# Reshaping a minibinder against a LytTr domain protein

The target is a LytTr DNA-binding domain-containing protein from Lachnobacterium bovis, or possibly one domain of it. The site centres on a largely hydrophobic helix and the loop and strand that follow it. The starting design, a 94-residue minibinder, covers the helix with side chains and pairs its first strand with the target's strand.

Target sequence: MNECLDTIIRKMNYTVPMKHFVFNECEKDINIEHITYVESSLHKLKIHVMEEPVGLYTMYETLNNMEQELSEYKFVRVHQSYLVNLKHIMELKEHSEKMQGARTVLISTGEELIVPKARFKAVKKAFVARCFLMFLLMKTRSRKGRFLKLLP

Starting binder sequence: QDEDELKEFIRFLRRLVDNLPKKKKKKPQSALYEYEDEDGNEYLLRLKQYVEDGKIIYRLRFETFFPNGSKISFTPRLSEELFEEFVEEAEEEV

Predicted structure:
Amino acid sequence: MNECLDTIIRKMNYTVPMKHFVFNECEKDINIEHITYVESSLHKLKIHVMEEPVGLYTMYETLNNMEQELSEYKFVRVHQSYLVNLKHIMELKEHSEKMQGARTVLISTGEELIVPKARFKAVKKAFVARCFLMFLLMKTRSRKGRFLKLLP
Amino acid sequence: QDEDELKEFIRFLRRLVDNLPKKKKKKPQSALYEYEDEDGNEYLLRLKQYVEDGKIIYRLRFETFFPNGSKISFTPRLSEELFEEFVEEAEEEV
């Protein structure tokens, strides 16, 4: 019994990364994985949350302080006004057609955010490093896998 | 033996990189590497290769399924340059 129960408990032990926020609109716990990006405007932050319906919350805070509060999570500062969750970066575009050739990140909810030239190399490095980190996590858990070449 | 499956997956990715100069006439390629660890977590790495507006795009899909039904996913789309960088790093680990 104890081994079977312990196995079930271990299999169920993923902990959702929740953070408590006091927004201007409400006070609630947010799953940090659902935050797509944080935007600074006029001394307030706009926090974009992928939920149904899509959440947009505001609070009086600086982006620098929010970056520190989220420092243990994989967020990247892509612009002086944008802090983006790497989980929600779908693509880096060096010459975005939608944004008149600007460097951008494409967010999972469809937005394209401008990345200044001076920041693009660091954002690119963070993006590739995220892909590699996910590979490393996969590799270090088990080597008993199966490779399948799939038809389109 | 099981390490051979991961090495074969990475070699397949390397062949995609090495074949980039060979004309865009090839069929779209896709591949999957999957495994389950001791705790019953399922891990998937899926690759799909696309041609969009004359450019080759590589979509990776990293997924972990936990026994309680929850999952974590990350689905980046990589340019040829970034895909090659990823493959180089992955090769160093296997």

All structures and outcomes here are predictions from a structural model, plausible but untested by experiment. Each variant is made from the best design so far, and replacements are always in the binder.

## Ile10Val and Glu34Lys

With valine in place of Ile10 and lysine in place of Glu34, the variant scores level with the starting design and is not kept. The smaller valine still reaches target Phe135. Position 34 bonds to target Arg146 through the backbone, which may explain why reversing its charge is tolerated.

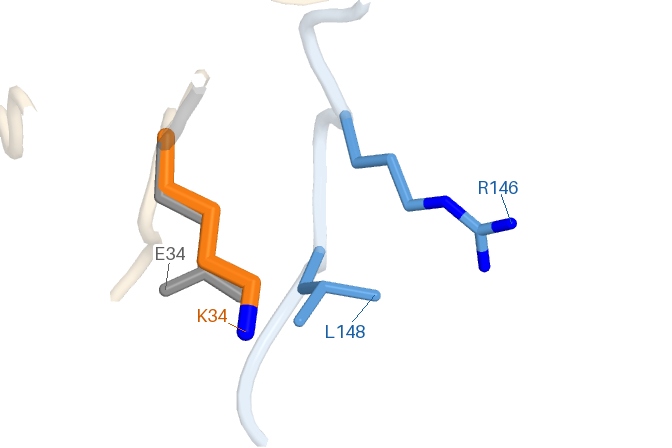
Lysine in place of Glu34 near target Arg146 and Leu148, with the old side chain gray, the new one orange and target residues blue. In every panel, a dashed line is a polar contact in that particular model; some don't hold up in repeat predictions, and the text doesn't count them.

## Phe66Tyr and Glu93Ala

Tyrosine in place of Phe66 and alanine in place of Glu93 leave the modelled interaction about the same. The ring at 66 moves from target Tyr14 to Asn13. Alanine gives up contact with target Leu136 and the salt bridge to Lys139 but keeps a backbone hydrogen bond, so the bridge seems dispensable.

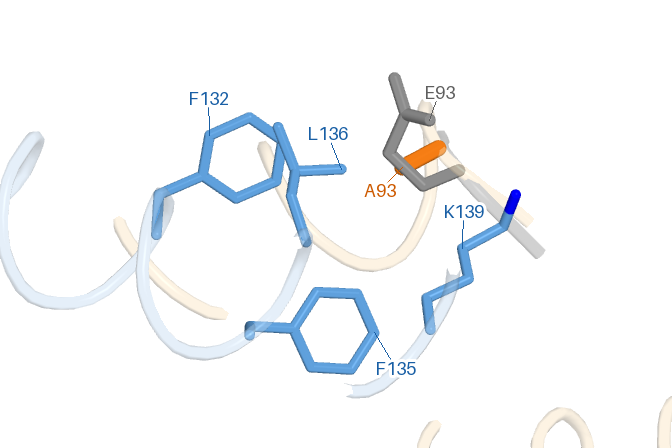
Alanine in place of Glu93, with target Phe132, Phe135, Leu136 and Lys139.

## Glu5Ile, Gln29Phe, Asp37Glu and Glu93Met

This variant has isoleucine in place of Glu5, phenylalanine in place of Gln29, glutamate in place of Asp37 and methionine in place of Glu93, and it scores below the starting design. The binder shifts position. Its residue 5 leaves the target strand for Phe135, Leu136 and Lys139, residue 93 slides along the target helix, and residue 37 loses its salt bridge to target Arg141. The added hydrophobic groups may encourage a poorer arrangement.

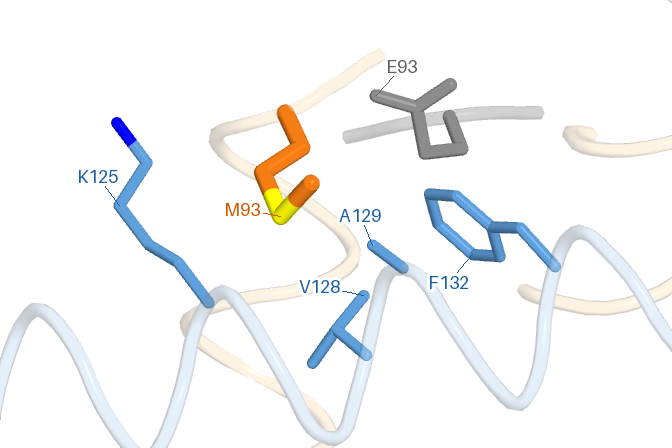
Methionine in place of Glu93 near target Lys125, Val128, Ala129 and Phe132, with the old binder laid onto the new pose.

## Leu32Tyr and Tyr43Gln

With tyrosine in place of Leu32 and glutamine in place of Tyr43, the modelled interaction gets weaker. Tyr32 preserves the strand pairing and adds contact with target Leu150, but Gln43 lets go of target Met138 and Arg141. That loss is the likelier cause, though the two replacements are not separated.

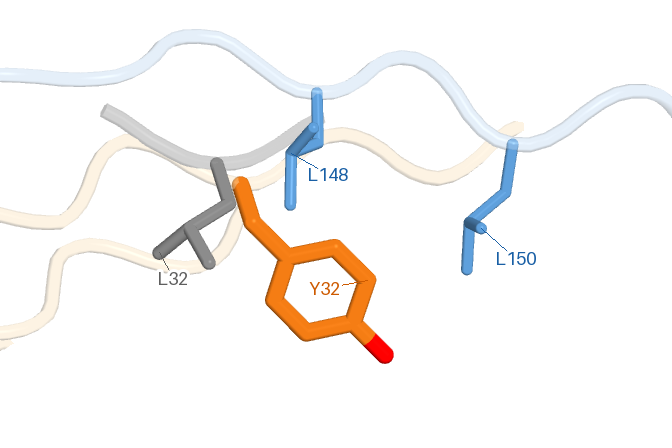
Tyrosine in place of Leu32, beside target Leu148 and Leu150.

## Ser30Ala, Leu44Tyr, Phe66Tyr and Ala90Val

Alanine in place of Ser30, tyrosine in place of both Leu44 and Phe66, and valine in place of Ala90 make the design more likely to bind, by the model. Ala30 keeps its backbone pairing with target Leu150 and now rests against that residue, while Val90 offers more hydrophobic surface to target Phe135. Both tyrosines only graze the target. Elsewhere, binder Glu34 gains a salt bridge to target Arg146. No single replacement can take the credit, and all four carry forward in the best design so far.

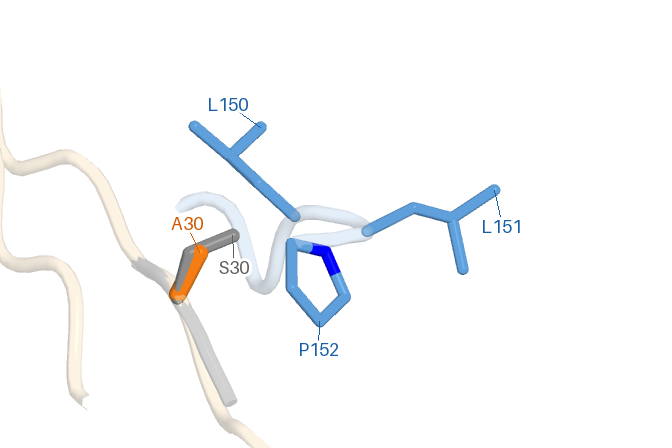
Alanine in place of Ser30, with target Leu150, Leu151 and Pro152.

## Asp2Val and Phe12Met

Given valine in place of Asp2 and methionine in place of Phe12, the variant falls far below the best design so far. Valine cannot make the aspartate's hydrogen bonds to the backbone of target Lys144 and Gly145, and methionine loses the ring's contacts with target Phe147 and Lys149. Binder Ala30 also unpairs from target Leu150, suggesting that both ends of the strand loosen.

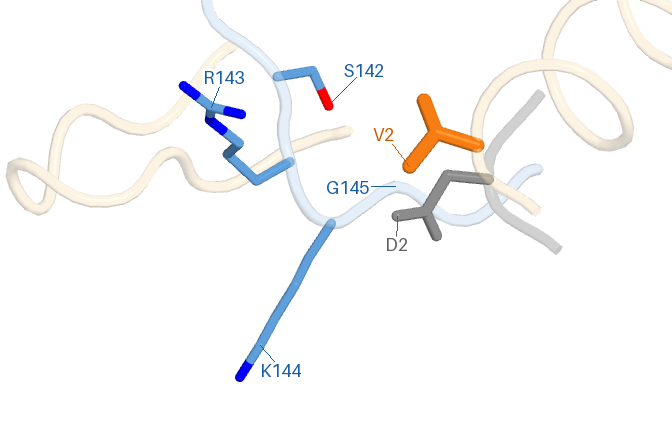
Valine in place of Asp2, beside target Ser142, Arg143, Lys144 and Gly145.

## Tyr35Asn and Tyr43Arg

With asparagine in place of Tyr35 and arginine in place of Tyr43, the modelled interaction gets stronger. Where Tyr43 simply lay against the target, Arg43 hydrogen-bonds to the backbone of target Leu137, Met138 and Thr140. Asn35 covers less of the target than tyrosine did but bonds to the backbone of its Met138, and binder Glu36 now pairs with target Arg143. The end of a helix exposes carbonyl oxygens, so these hydrogen-bond donors plausibly help by capping it. Both replacements are carried forward.

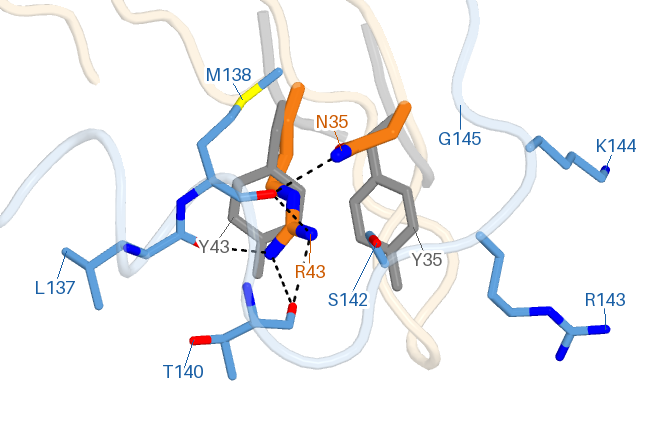
Asparagine in place of Tyr35 and arginine in place of Tyr43, around target Leu137, Met138, Thr140 and Ser142.

## Glu34Asp and Glu85Asp

Aspartate in place of both Glu34 and Glu85 makes no appreciable difference to the prediction. Although shorter, Asp34 retains the backbone bond and salt bridge with target Arg146, and Asp85 settles against target Val128. Neither is kept.

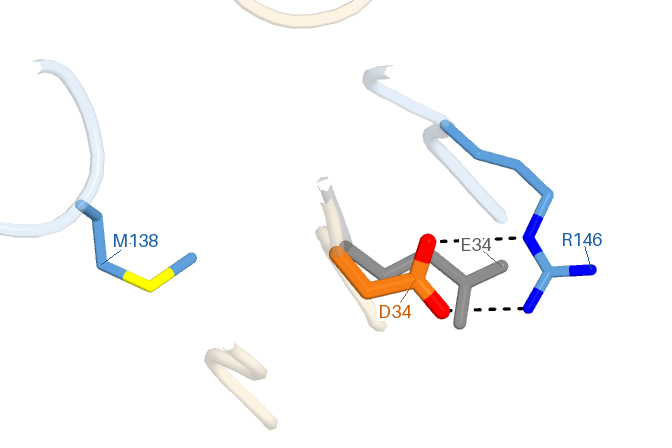
Aspartate in place of Glu34, with target Met138 and Arg146.

## Phe9Met and Phe62Thr

Methionine in place of Phe9 and threonine in place of Phe62 leave the design less likely to bind, by the model. Met9 still meets target Phe147 and adds Phe135, whereas Thr62 keeps target Met134 but loses Phe135. A small polar group probably covers this hydrophobic patch poorly, although the lost ring at 9 may also matter.

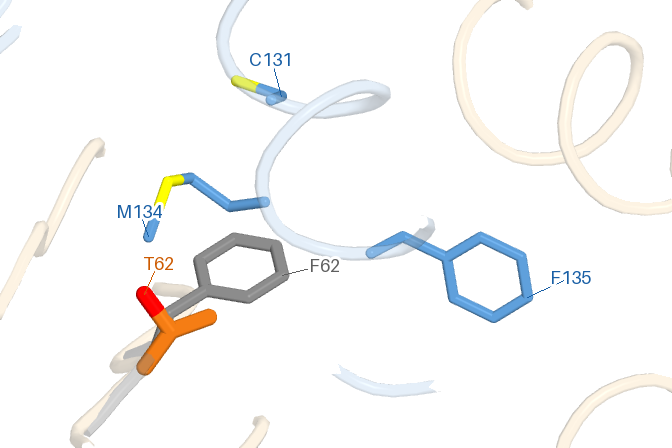
Threonine in place of Phe62, near target Cys131, Met134 and Phe135.

## Asp2Ala and Leu32Met

The variant with alanine in place of Asp2 and methionine in place of Leu32 roughly ties with the best design so far. Met32 stays paired with target Leu148, while Ala2 gives up the hydrogen bonds to target Lys144 and Gly145. Those bonds appear expendable, which points toward Phe12 as the costlier loss when positions 2 and 12 change together.

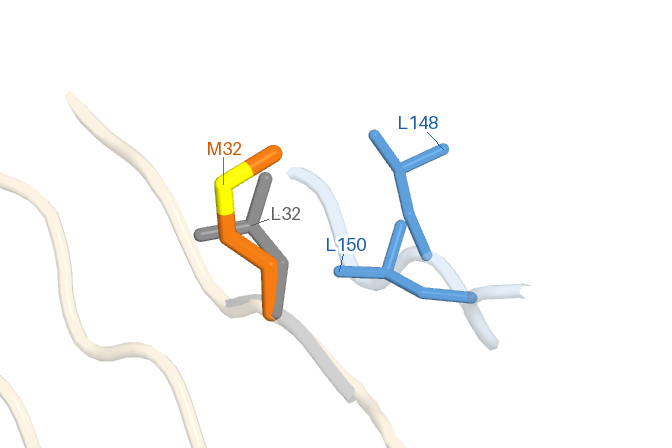
Methionine in place of Leu32, beside target Leu148 and Leu150.

## Phe12Gln, Glu34Asp, Asp53Ser and Phe86His

With glutamine in place of Phe12, aspartate in place of Glu34, serine in place of Asp53 and histidine in place of Phe86, the modelled interaction gets much weaker. Gln12 loses target Lys149, and His86 loses target Cys131 and Phe135 while gaining Val128. Asp34 has already been tolerated, and Ser53 removes a like charge near target Glu97, so suspicion falls on exchanging the two phenylalanines for polar residues.

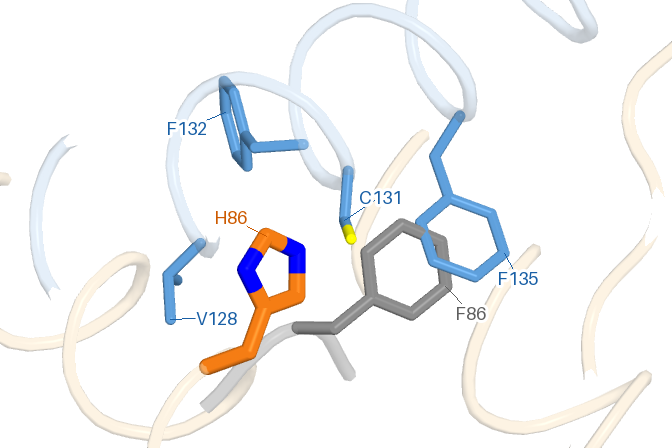
Histidine in place of Phe86, with target Val128, Cys131, Phe132 and Phe135.

## Gln29Glu and Ile72Asp

Glutamate in place of Gln29 and aspartate in place of Ile72 leave predicted binding essentially unchanged. Glu29 only brushes target Lys149. Asp72 trades packing against target Tyr14 for a salt bridge with Lys87, but also approaches the target's negative Glu33, so gains and losses may cancel.

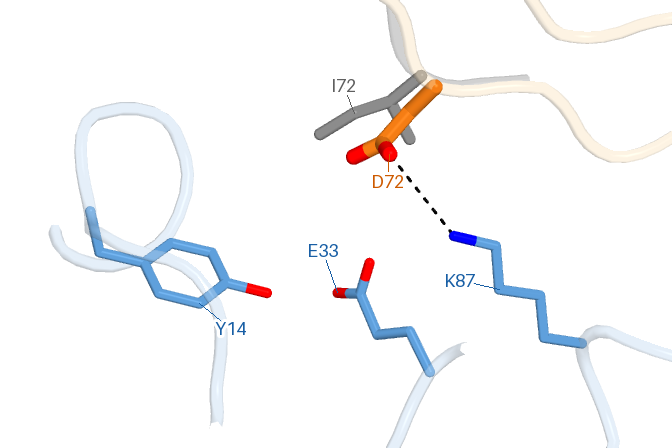
Aspartate in place of Ile72, among target Tyr14, Glu33 and Lys87.

## Glu8Asp, Glu36Lys, Asp39Asn and Phe74Ile

Aspartate in place of Glu8, lysine in place of Glu36, asparagine in place of Asp39 and isoleucine in place of Phe74 give a variant that scores below the best design so far. Lys36 faces a positively charged target loop and loses both the salt bridge to Lys144 and the backbone bond to Arg143. Ile74 no longer reaches target Arg130 or Cys131, and binder Arg43 loses part of its helix cap. Any of these could contribute.

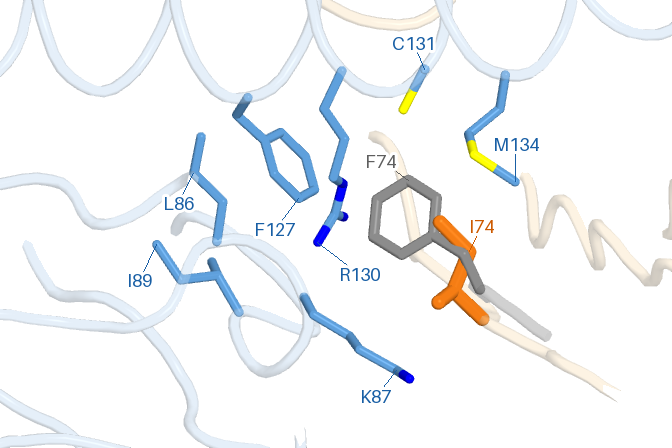
Isoleucine in place of Phe74, near target Lys87, Arg130, Cys131 and Met134.

## Ala31Gly and Leu32Met

With glycine in place of Ala31 and methionine in place of Leu32, the modelled interaction holds steady. Position 31 hardly meets the target in either form, and methionine reproduces leucine's backbone bond to target Leu148 and its packing against Leu148 and Leu150.

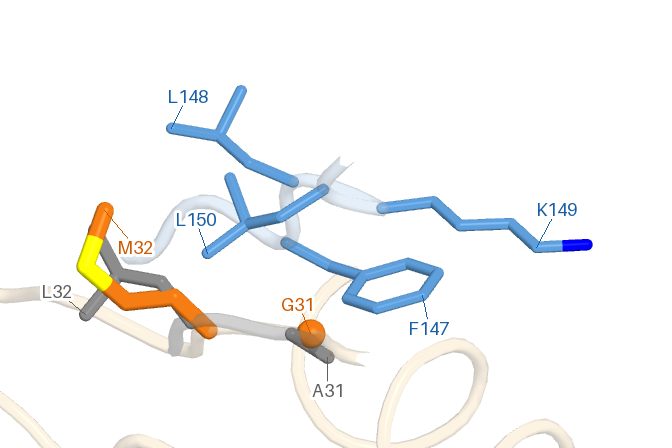
Glycine in place of Ala31 and methionine in place of Leu32, along target Phe147 to Leu150.

## Ala30Ser, Glu42Lys, Phe74Glu and Glu89Leu

This variant carries serine in place of Ala30, lysine in place of Glu42, glutamate in place of Phe74 and leucine in place of Glu89, and by the model it is about as likely to bind. Glu74 still lies against target Lys87 and Met134, and its new salt bridge to Arg130 may compensate for the missing ring. Ser30 and Leu89 keep their positions' partners, and Lys42 has no lasting contact. The return to serine suggests that alanine at 30 is not essential.

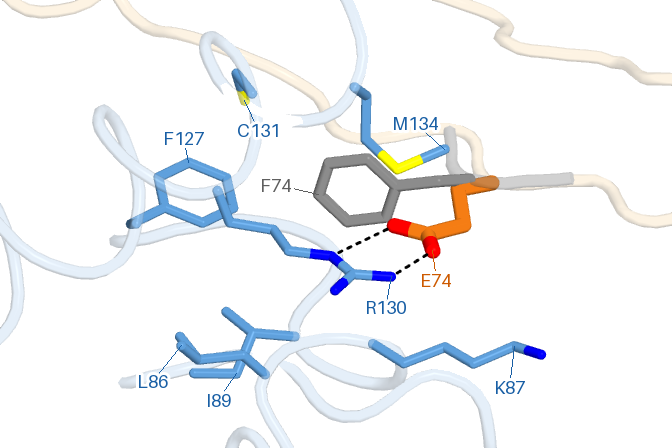
Glutamate in place of Phe74, near target Lys87, Arg130, Cys131 and Met134.

## Glu8Ile and Leu82Ile

Isoleucine in place of both Glu8 and Leu82 scores on a par with the best design so far. Ile8 touches target Phe147 as glutamate did. Ile82 loses target Val128 but keeps Leu92, Lys124 and Phe127, apparently preserving enough of the packing.

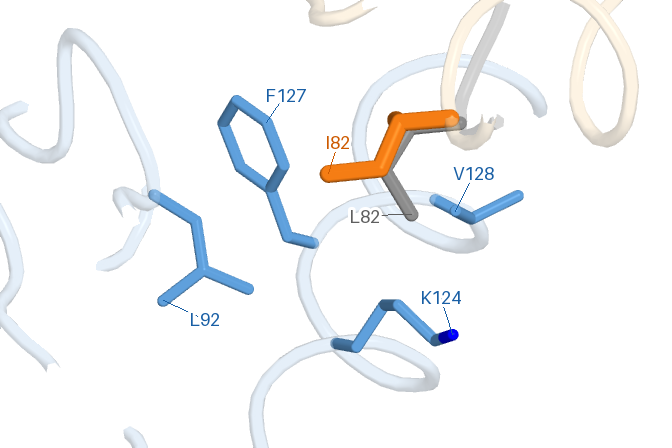
Isoleucine in place of Leu82, with target Leu92, Lys124, Phe127 and Val128.

## Glu34Tyr and Phe62Ser

Tyrosine in place of Glu34 and serine in place of Phe62 weaken the modelled interaction sharply. Tyr34 keeps the backbone bond to target Arg146 but cannot form the salt bridge, and Ser62 loses target Phe135. Binder Arg43 also loses its capping hydrogen bonds. As with threonine, a small polar residue at 62 accompanies a decline, perhaps because the ring supports the surrounding interface.

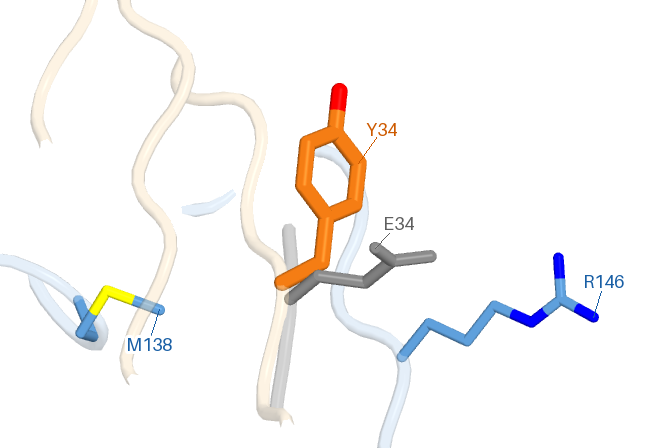
Tyrosine in place of Glu34, with target Met138 and Arg146.

## Pro28Ile, Phe74Tyr, Phe86Asn and Glu89Phe

With isoleucine in place of Pro28, tyrosine in place of Phe74, asparagine in place of Phe86 and phenylalanine in place of Glu89, the variant scores far below the best design so far. The model cannot place the binder reliably, so no new contacts explain the result. Removing Phe86 from target Cys131, Phe132 and Phe135 is a plausible cause, consistent with the histidine variant.

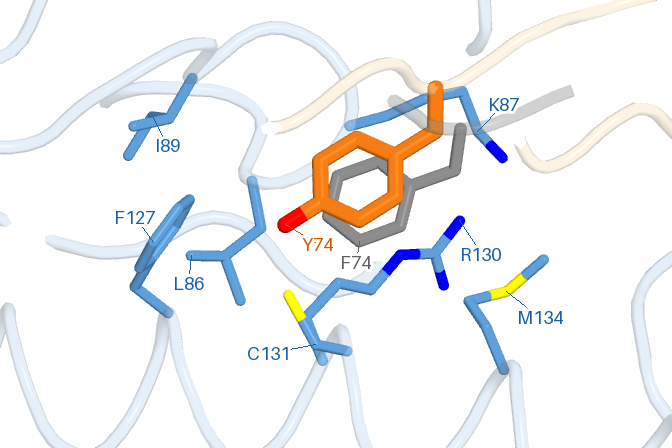
Tyrosine in place of Phe74, drawn with target Lys87, Arg130, Cys131 and Met134.

## The final design and what the target wants

The overall best is the variant that adds Asn35 and Arg43 to the earlier Ala30, Tyr44, Tyr66 and Val90. It scores far above the starting design, and its interface is predicted with confidence.

Final binder sequence: QDEDELKEFIRFLRRLVDNLPKKKKKKPQAALYENEDEDGNERYLRLKQYVEDGKIIYRLRFETFYPNGSKISFTPRLSEELFEEFVEEVEEEV

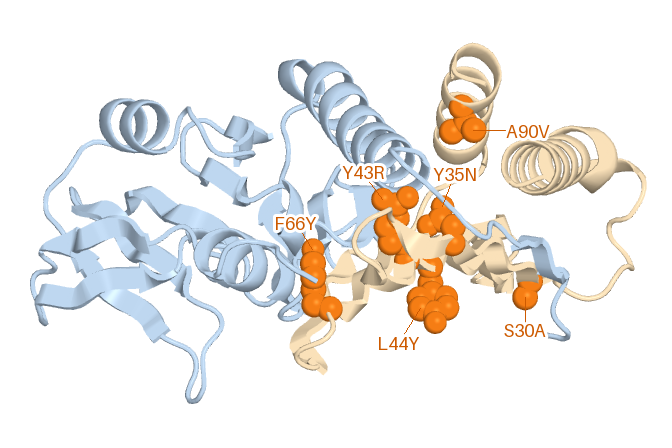
The whole final complex, with the target pale blue, the binder pale orange and side chains that differ from the start as orange spheres.

The predictions favor large hydrophobic side chains at binder positions 62 and 86, covering the target helix around Phe135, and at 12, against target Phe147 and Lys149. Every variant that replaces one of these phenylalanines fares worse, although none changes one alone.

Where the target helix ends, the model prefers hydrogen-bond donors, with binder Asn35 and Arg43 addressing its backbone. Beyond that, it favors backbone pairing through binder positions 30, 32, 34 and 36, with a small residue at 30, leucine or methionine at 32, and acids at 34 and 36 facing target Arg146 and Lys144.

Binder positions 2, 8, 72 and 93 show some latitude, and 74 accepts glutamate as well as phenylalanine. The changes to avoid, on these predictions, are polar residues at 62 or 86, loss of the ring at 12 and, more tentatively, a positive charge at 36 or a side chain at 43 that no longer engages the end of the target helix.